A ranked series of minibinder mutants against a plant sulfurtransferase

Our target was putative sulfurtransferase 18 from Mesangiospermae, or possibly one domain of it: MDASKSVEDVVTVDVHAAKELLNSGHGYLDVRTNEEFSKSHVENALNIPYMFKTQEGKVENPEFLAQVSALCDKEDSLVVACNSGGRSLKASAELLAAGYKNVKNMAGGYSAWVDSGFAGDAAPAEELKTACKFRR

The starting design was an 81-residue minibinder: QRERRRRFFARYFRRNGDAIRFLLSAFAFGVKFSRYSREQRRVYYAMKRWFREFPEPLREAAEEFLDDDQVDLLELALLRR

Folding the sequences together gives this model.
């Protein structure tokens, strides 16, 4: 299955390395559900759910790549995160397969980010609302 | 029986928690299988077989110990190459 090979190509970083990448200008792509995101999230992160929670279980977002391409260029530098690393690894592999060149999966996800004491940290405030738009 | 299997798996998670957490970390950071201890390899092969043969009761038991992202990651680590 191609998915496991693509997953093996994903570069994974811990939360400390991710923080450094964000400070250097990487955008934070949060692939958790909108509900998870609205409760707490990295300031100025983009939220594009990779999966939805339904009565029947989890369903992949069929618009994921289209939604990312509407807001990000393939050359953009992205830290991809979910809550604990599962969804973001799959999402990262899918982005790589679609031609995104600078994708980093954050191991441990938002929960590890919070556990490391980084809650409340953000990408640079003045430019953050345009992170993946880059049209400024 | 599914319920008997689920209870067995729950005990397994409790007894082997450290090795299971190692498997998640090792997969995430690309640690080579040659670096696994004997104990870690034993847990790897047991879990790999059980995810293949008894996915439903194993996932049910795992959800007591791991969040949904972690269970998906563990399954991916054990079943995808």
């Amino acid at each position: 299955m191609d998915a496991s090979k693509s997953v093996e190509d994903v570069v994974t970083v811990d939360v400390h390395a991710a923080k450094e990448l964000l400070n250097s200008g990487h955008g934070y792509l949060d692939v958790r559900t909108n509900e998870e995101f609205s409760k707490s999230h990295v300031e100025n992160a983009l939220n594009i759910p990779y999966m939805f929670k339904t009565q029947e279980g989890k369903v992949e977002n069929p618009e994921f790549l289209a939604q990312v391409s509407a807001l990000c260029d393939k050359e953009d530098s992205l830290v991809v995160a979910c809550n604990s690393g599962g969804r973001s690894l799959k999402a990262s592999a899918e982005l790589l397969a679609a031609g995104y060149k600078n994708v980093k999966n954050m191991a441990g996800g938002y929960s590890a980010w919070v556990d490391s004491g980084f809650a409340g940290d953000a990408a640079p405030a003045e430019e953050l609302k345009t992170a993946c738009k880059f049209r400024r | 029986q599914r319920e008997r299997r689920r209870r067995f798996f729950a005990r397994y998670f409790r007894r082997n928690g450290d090795a299971i957490r190692f498997l998640l970390s090792a997969f995430a950071f690309g640690v080579k299988f040659s670096r696994y201890s004997r104990e870690q390899r034993r847990v790897y092969y047991a879990m790999k077989r059980w995810f293949r043969e008894f996915p439903e009761p194993l996932r049910e038991a795992a959800e007591e110990f791991l969040d949904d992202d972690q269970v998906d990651l563990l399954e991916l680590a054990l079943l995808r190459r």

Let's begin with the site. Binder Asp67, Asp69 and Gln70 gathered at target Cys82 to Arg87, where a loop runs into a helix. Binder Phe29 lay across target Thr12, Val13, Asp14 and Ala107. The binder's Phe27 and Leu76 met target Leu89, and its Asp72 paired with target Lys58 and Lys90. Every structure and binding effect here was computed, and none was measured. Each mutant was built on and compared with the best design so far, which I'll call the baseline.

Q70V was predicted to be strongly deleterious. Gln70, in binder helix 4, had rested against target Ser84, and with valine the binder could not be placed reliably. A branched, nonpolar side chain may suit that polar loop poorly.

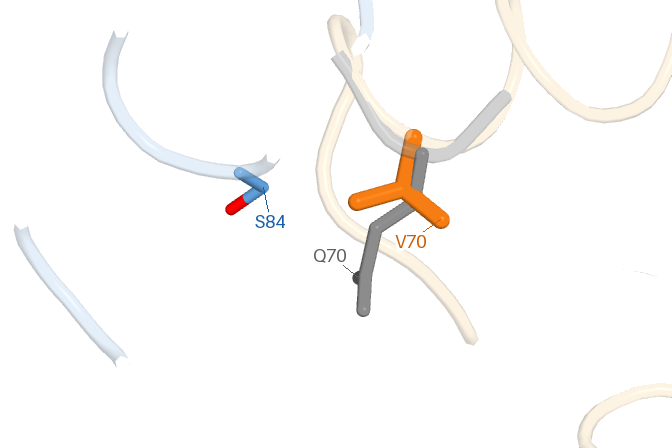
Q70V near target Ser84, overlaid on the baseline pose, with the old side chain gray, the new one orange and target residues blue. Dashes in these pictures mark polar contacts in a single prediction; the text follows the consensus of the predictions, so the two can differ.

R14E/A28P was expected to help greatly. Binder position 14 had no lasting target contact before or after. Ala28 had only grazed target Thr12, whereas Pro28 packed against it and made a backbone hydrogen bond to it. Proline may hold the backbone in a useful shape, though neither mutation was tried alone. Both entered the baseline.

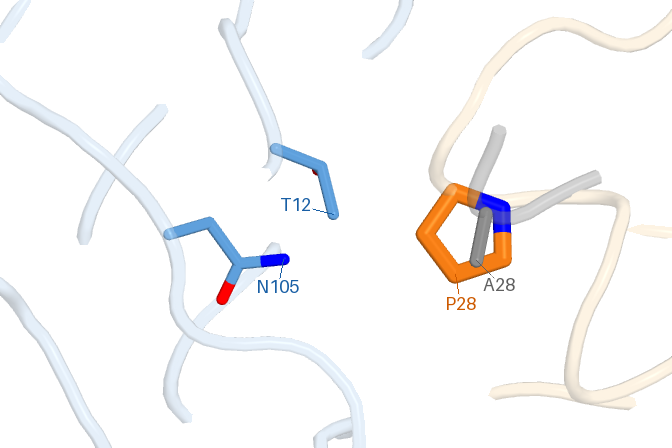
A28P with target Thr12 and Asn105.

With F29Y/D69T, predicted binding was far weaker, and no trustworthy complex emerged. Tyrosine added a hydroxyl to the binder ring lying on target Thr12 to Asp14. Threonine removed the carboxylate that had hydrogen-bonded to the backbone of target Asn83, Ser84 and Arg87 and formed a salt bridge with Arg87. Either mutation could have been responsible.

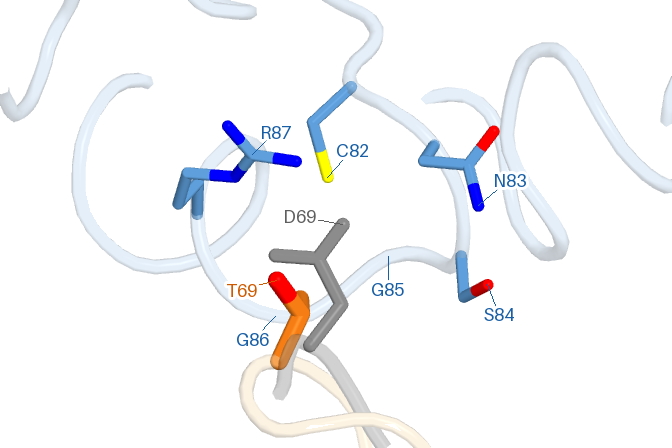
D69T overlaid on the baseline pose, with target Cys82 through Arg87.

P28F was predicted to impair binding severely. Proline had sat against target Thr12, while phenylalanine left the binder's position uncertain. The large ring may not fit there, or the backbone may have lost a useful restraint.

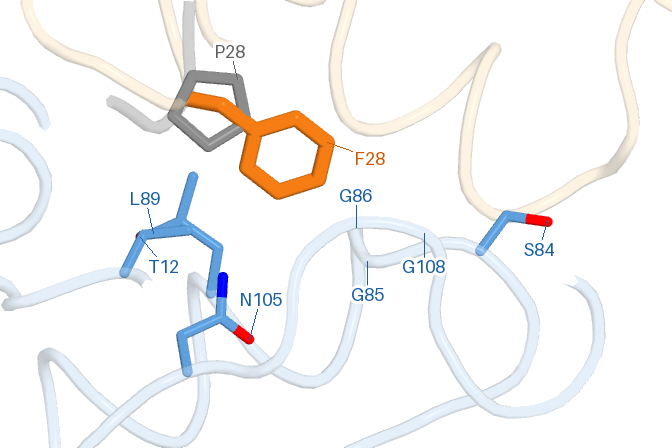
P28F among target residues including Thr12, Ser84 and Asn105.

D69L was expected to hurt badly, and it gave no dependable bound arrangement. Leucine resembles aspartate in shape, but its side chain can neither accept hydrogen bonds from the target backbone nor pair with target Arg87. That suggests this spot needs the carboxylate's chemistry.

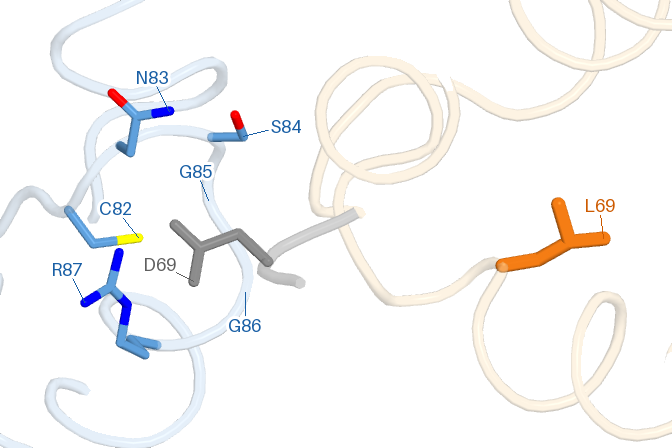
D69L superimposed on the baseline pose beside target Cys82 through Arg87.

For L76K, predicted binding was much weaker. In the baseline, binder Leu76 leaned on target Lys90. Lysine would bring like charges together there, which may be why the mutant could not be positioned with confidence.

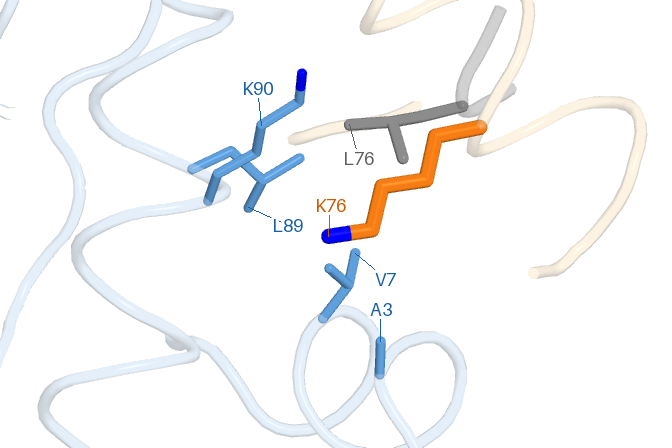
L76K overlaid on the baseline pose, with target Ala3, Val7, Leu89 and Lys90.

F29I was predicted to be highly deleterious. Isoleucine kept the contact with target Thr12 but lost Val13, Asp14 and Ala107, and a new salt bridge from binder Arg80 to target Glu8 did not compensate. The flat ring apparently spanned a surface that the shorter side chain could not.

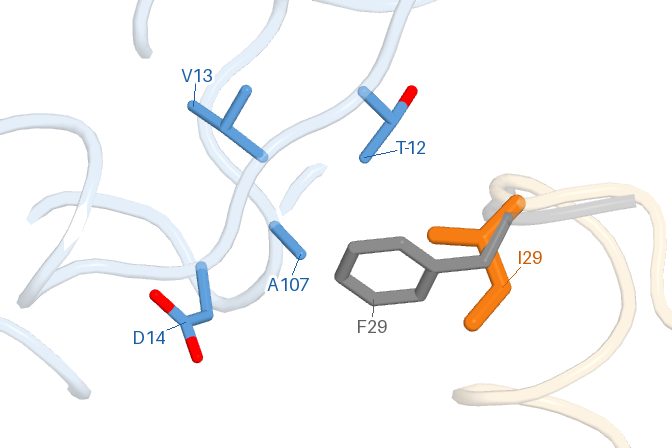
F29I with target Thr12, Val13, Asp14 and Ala107.

F29W was expected to hurt a great deal. Where phenylalanine had covered that same patch, tryptophan yielded no credible complex. So being aromatic seems insufficient, and the ring's size and shape probably matter too.

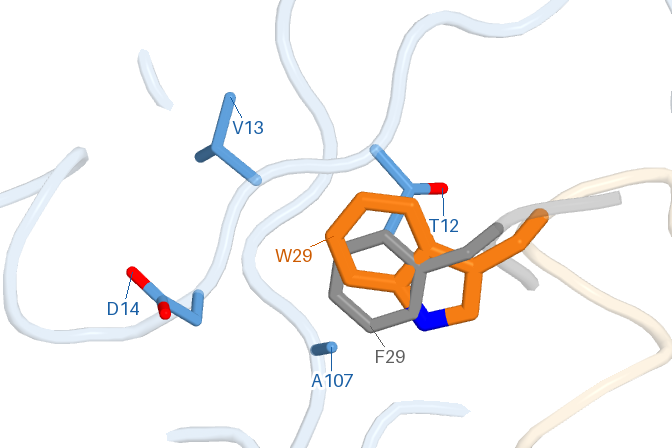
F29W beside target Thr12, Val13, Asp14 and Ala107.

D67Y was predicted to impair binding sharply. From a binder loop, Asp67 had hydrogen-bonded to target Asn83 and Ser84. With tyrosine the binding geometry was unresolved, perhaps because a bulky, neutral ring cannot stand in for a compact acid.

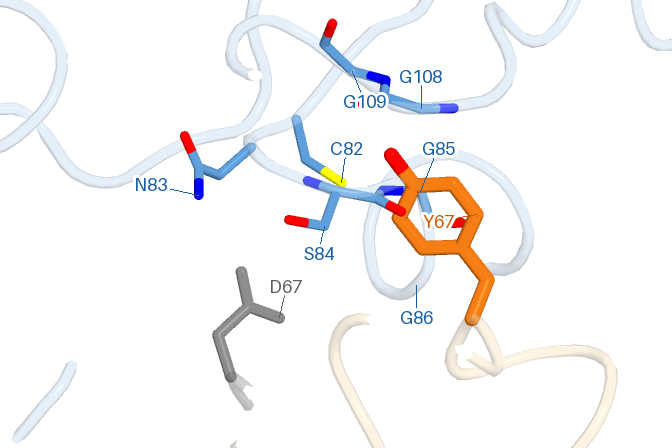
D67Y laid onto the baseline pose, near target residues including Asn83, Ser84 and Gly108.

P28Q/D67S made predicted binding far weaker. It replaced both the proline on target Thr12 and the acid at target Asn83 and Ser84. With no reliable structure and simultaneous mutations, we cannot apportion the loss.

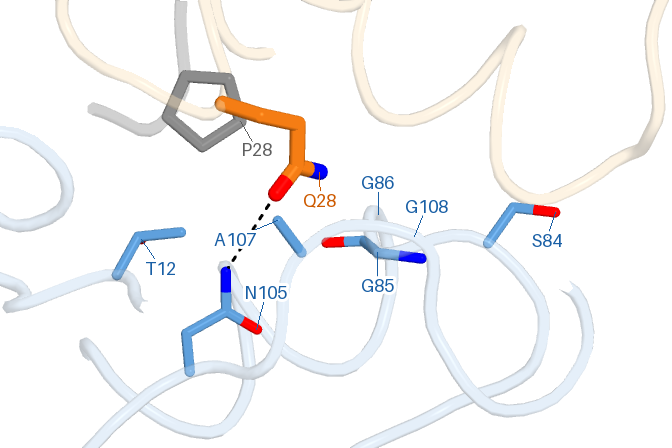
P28Q with nearby target residues including Thr12, Asn105 and Ala107.

F29H/D72F was predicted to be strongly deleterious. Histidine packed against target Thr12 and Val13 and hydrogen-bonded to the Thr12 backbone, but gave up Asp14 and Ala107. Binder Phe72 touched target Met51, Gly86, Arg87 and Lys90, at the cost of the salt bridges to Lys58 and Lys90, and binder Leu76 came off Lys90. Notice that the new contacts apparently did not repay the lost ones.

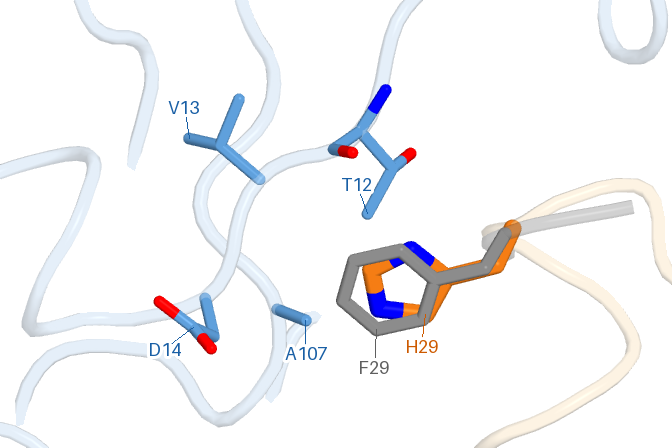
F29H facing target Thr12, Val13, Asp14 and Ala107.

L73T was expected to hurt, though less severely. Binder Leu73 had brushed target Ser84, Gly85, Gly86 and Leu89, and the smaller, more polar threonine reached only the glycines. Even light packing from helix 4 may therefore contribute.

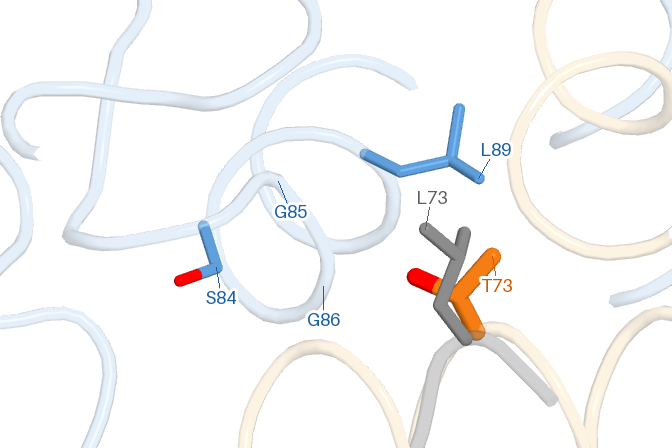
L73T with target Ser84, Gly85, Gly86 and Leu89.

With P28E/A46R, predicted binding was weaker. Binder Glu28 kept the backbone hydrogen bond to target Thr12 but stopped packing there, instead meeting target Ala107 and hydrogen-bonding to the Gly108 backbone. Position 46, in binder helix 2, had no consistent contact either way. Losing proline's fit or rigidity is a plausible cause, but it was not isolated.

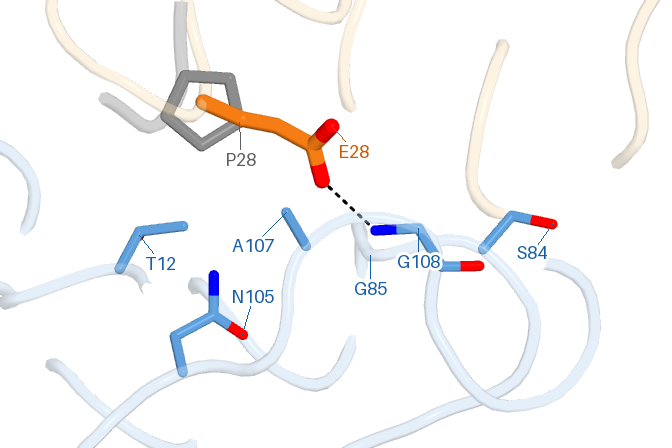
P28E near target residues including Thr12, Ala107 and Gly108.

L79E was predicted to improve binding, and it joined the baseline. Neither leucine nor glutamate at this position in binder helix 4 engaged the target steadily, so the contacts do not explain the gain.

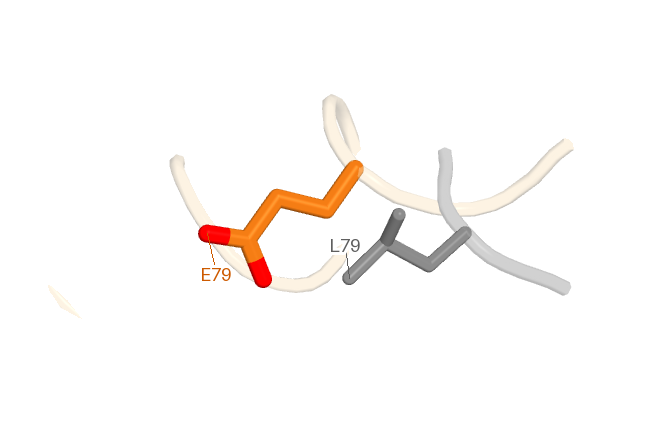
L79E, with no target residue near enough to draw.

D67E was predicted to be deleterious. In this baseline, binder Asp67 hydrogen-bonded only to target Ser84, and glutamate reached Asn83 as well. Meanwhile, target Leu89 lost binder Leu73 and gained Leu76. The longer acid may have nudged helix 4, and the added hydrogen bond brought no net benefit.

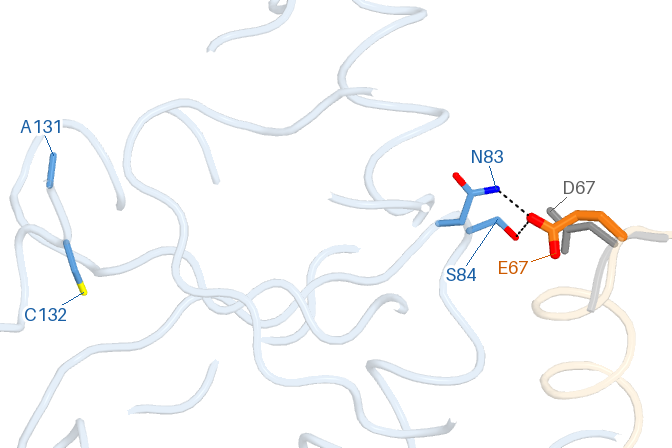
D67E with target Asn83, Ser84, Ala131 and Cys132.

Y12F/F33P was predicted to be beneficial, and both mutations were carried forward. Binder position 12, in helix 1, and position 33, in a loop, lacked persistent target contacts before and after. An effect on the binder's own fold is possible, but the contacts offer no explanation.

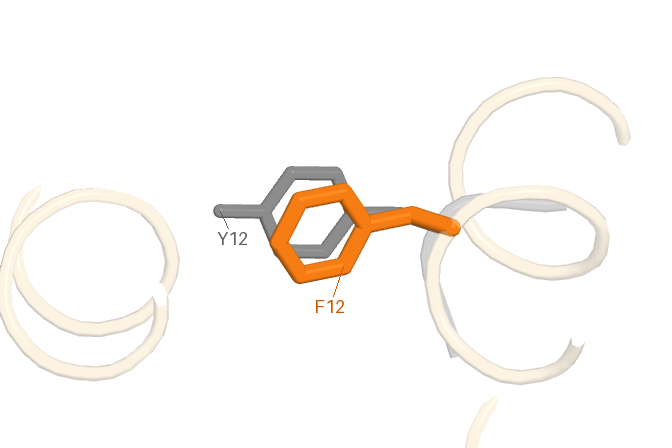
Y12F, with no target residue within drawing range.

D69S/R80S was expected to hurt greatly, and the binder had no convincing placement. Its Arg80 had only skimmed target Glu8, whereas Asp69 had engaged the target's loop backbone and Arg87. Given D69L, the missing carboxylate is the likelier cause. The baseline stayed unchanged.

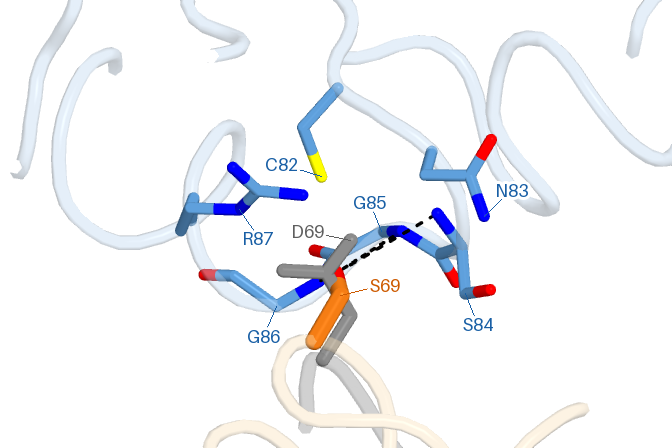
D69S with target Cys82 through Arg87.

The best design overall thus carried Y12F/R14E/A28P/F33P/L79E, with a confidently modelled interface and far stronger predicted binding than the start. Here is its sequence: QRERRRRFFARFFERNGDAIRFLLSAFPFGVKPSRYSREQRRVYYAMKRWFREFPEPLREAAEEFLDDDQVDLLELALERR

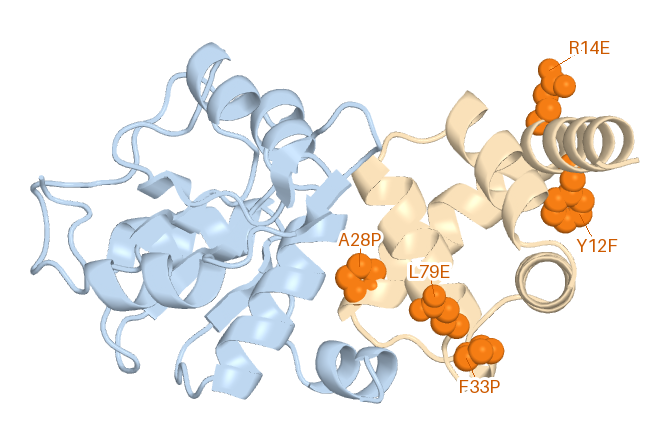
The whole final complex, with the target pale blue, the binder pale orange and side chains that differ from the start as orange spheres.

So what does this target want from a binder? The predictions favored aspartate at binder position 69, meeting the backbone of target Asn83, Ser84 and Arg87 and the charge of Arg87, with another aspartate at 67 for target Ser84. On the patch around target Thr12, they favored proline at 28 and phenylalanine at 29.

Around those anchors, the preferred design kept binder Leu73 against target Gly85, Gly86 and Leu89, binder Leu76 against target Lys90, and binder Asp72 between target Lys58 and Lys90, although that acid was never changed alone. Binder Phe27 and Asp68 packed against target Leu89 and Lys58, respectively, but were never varied.

The predictions argued against removing the acid at 69, enlarging 67, replacing the proline at 28 or the ring at 29, and placing valine at 70, threonine at 73 or lysine at 76. They favored preserving that interface, with room for gains at positions that did not contact the target.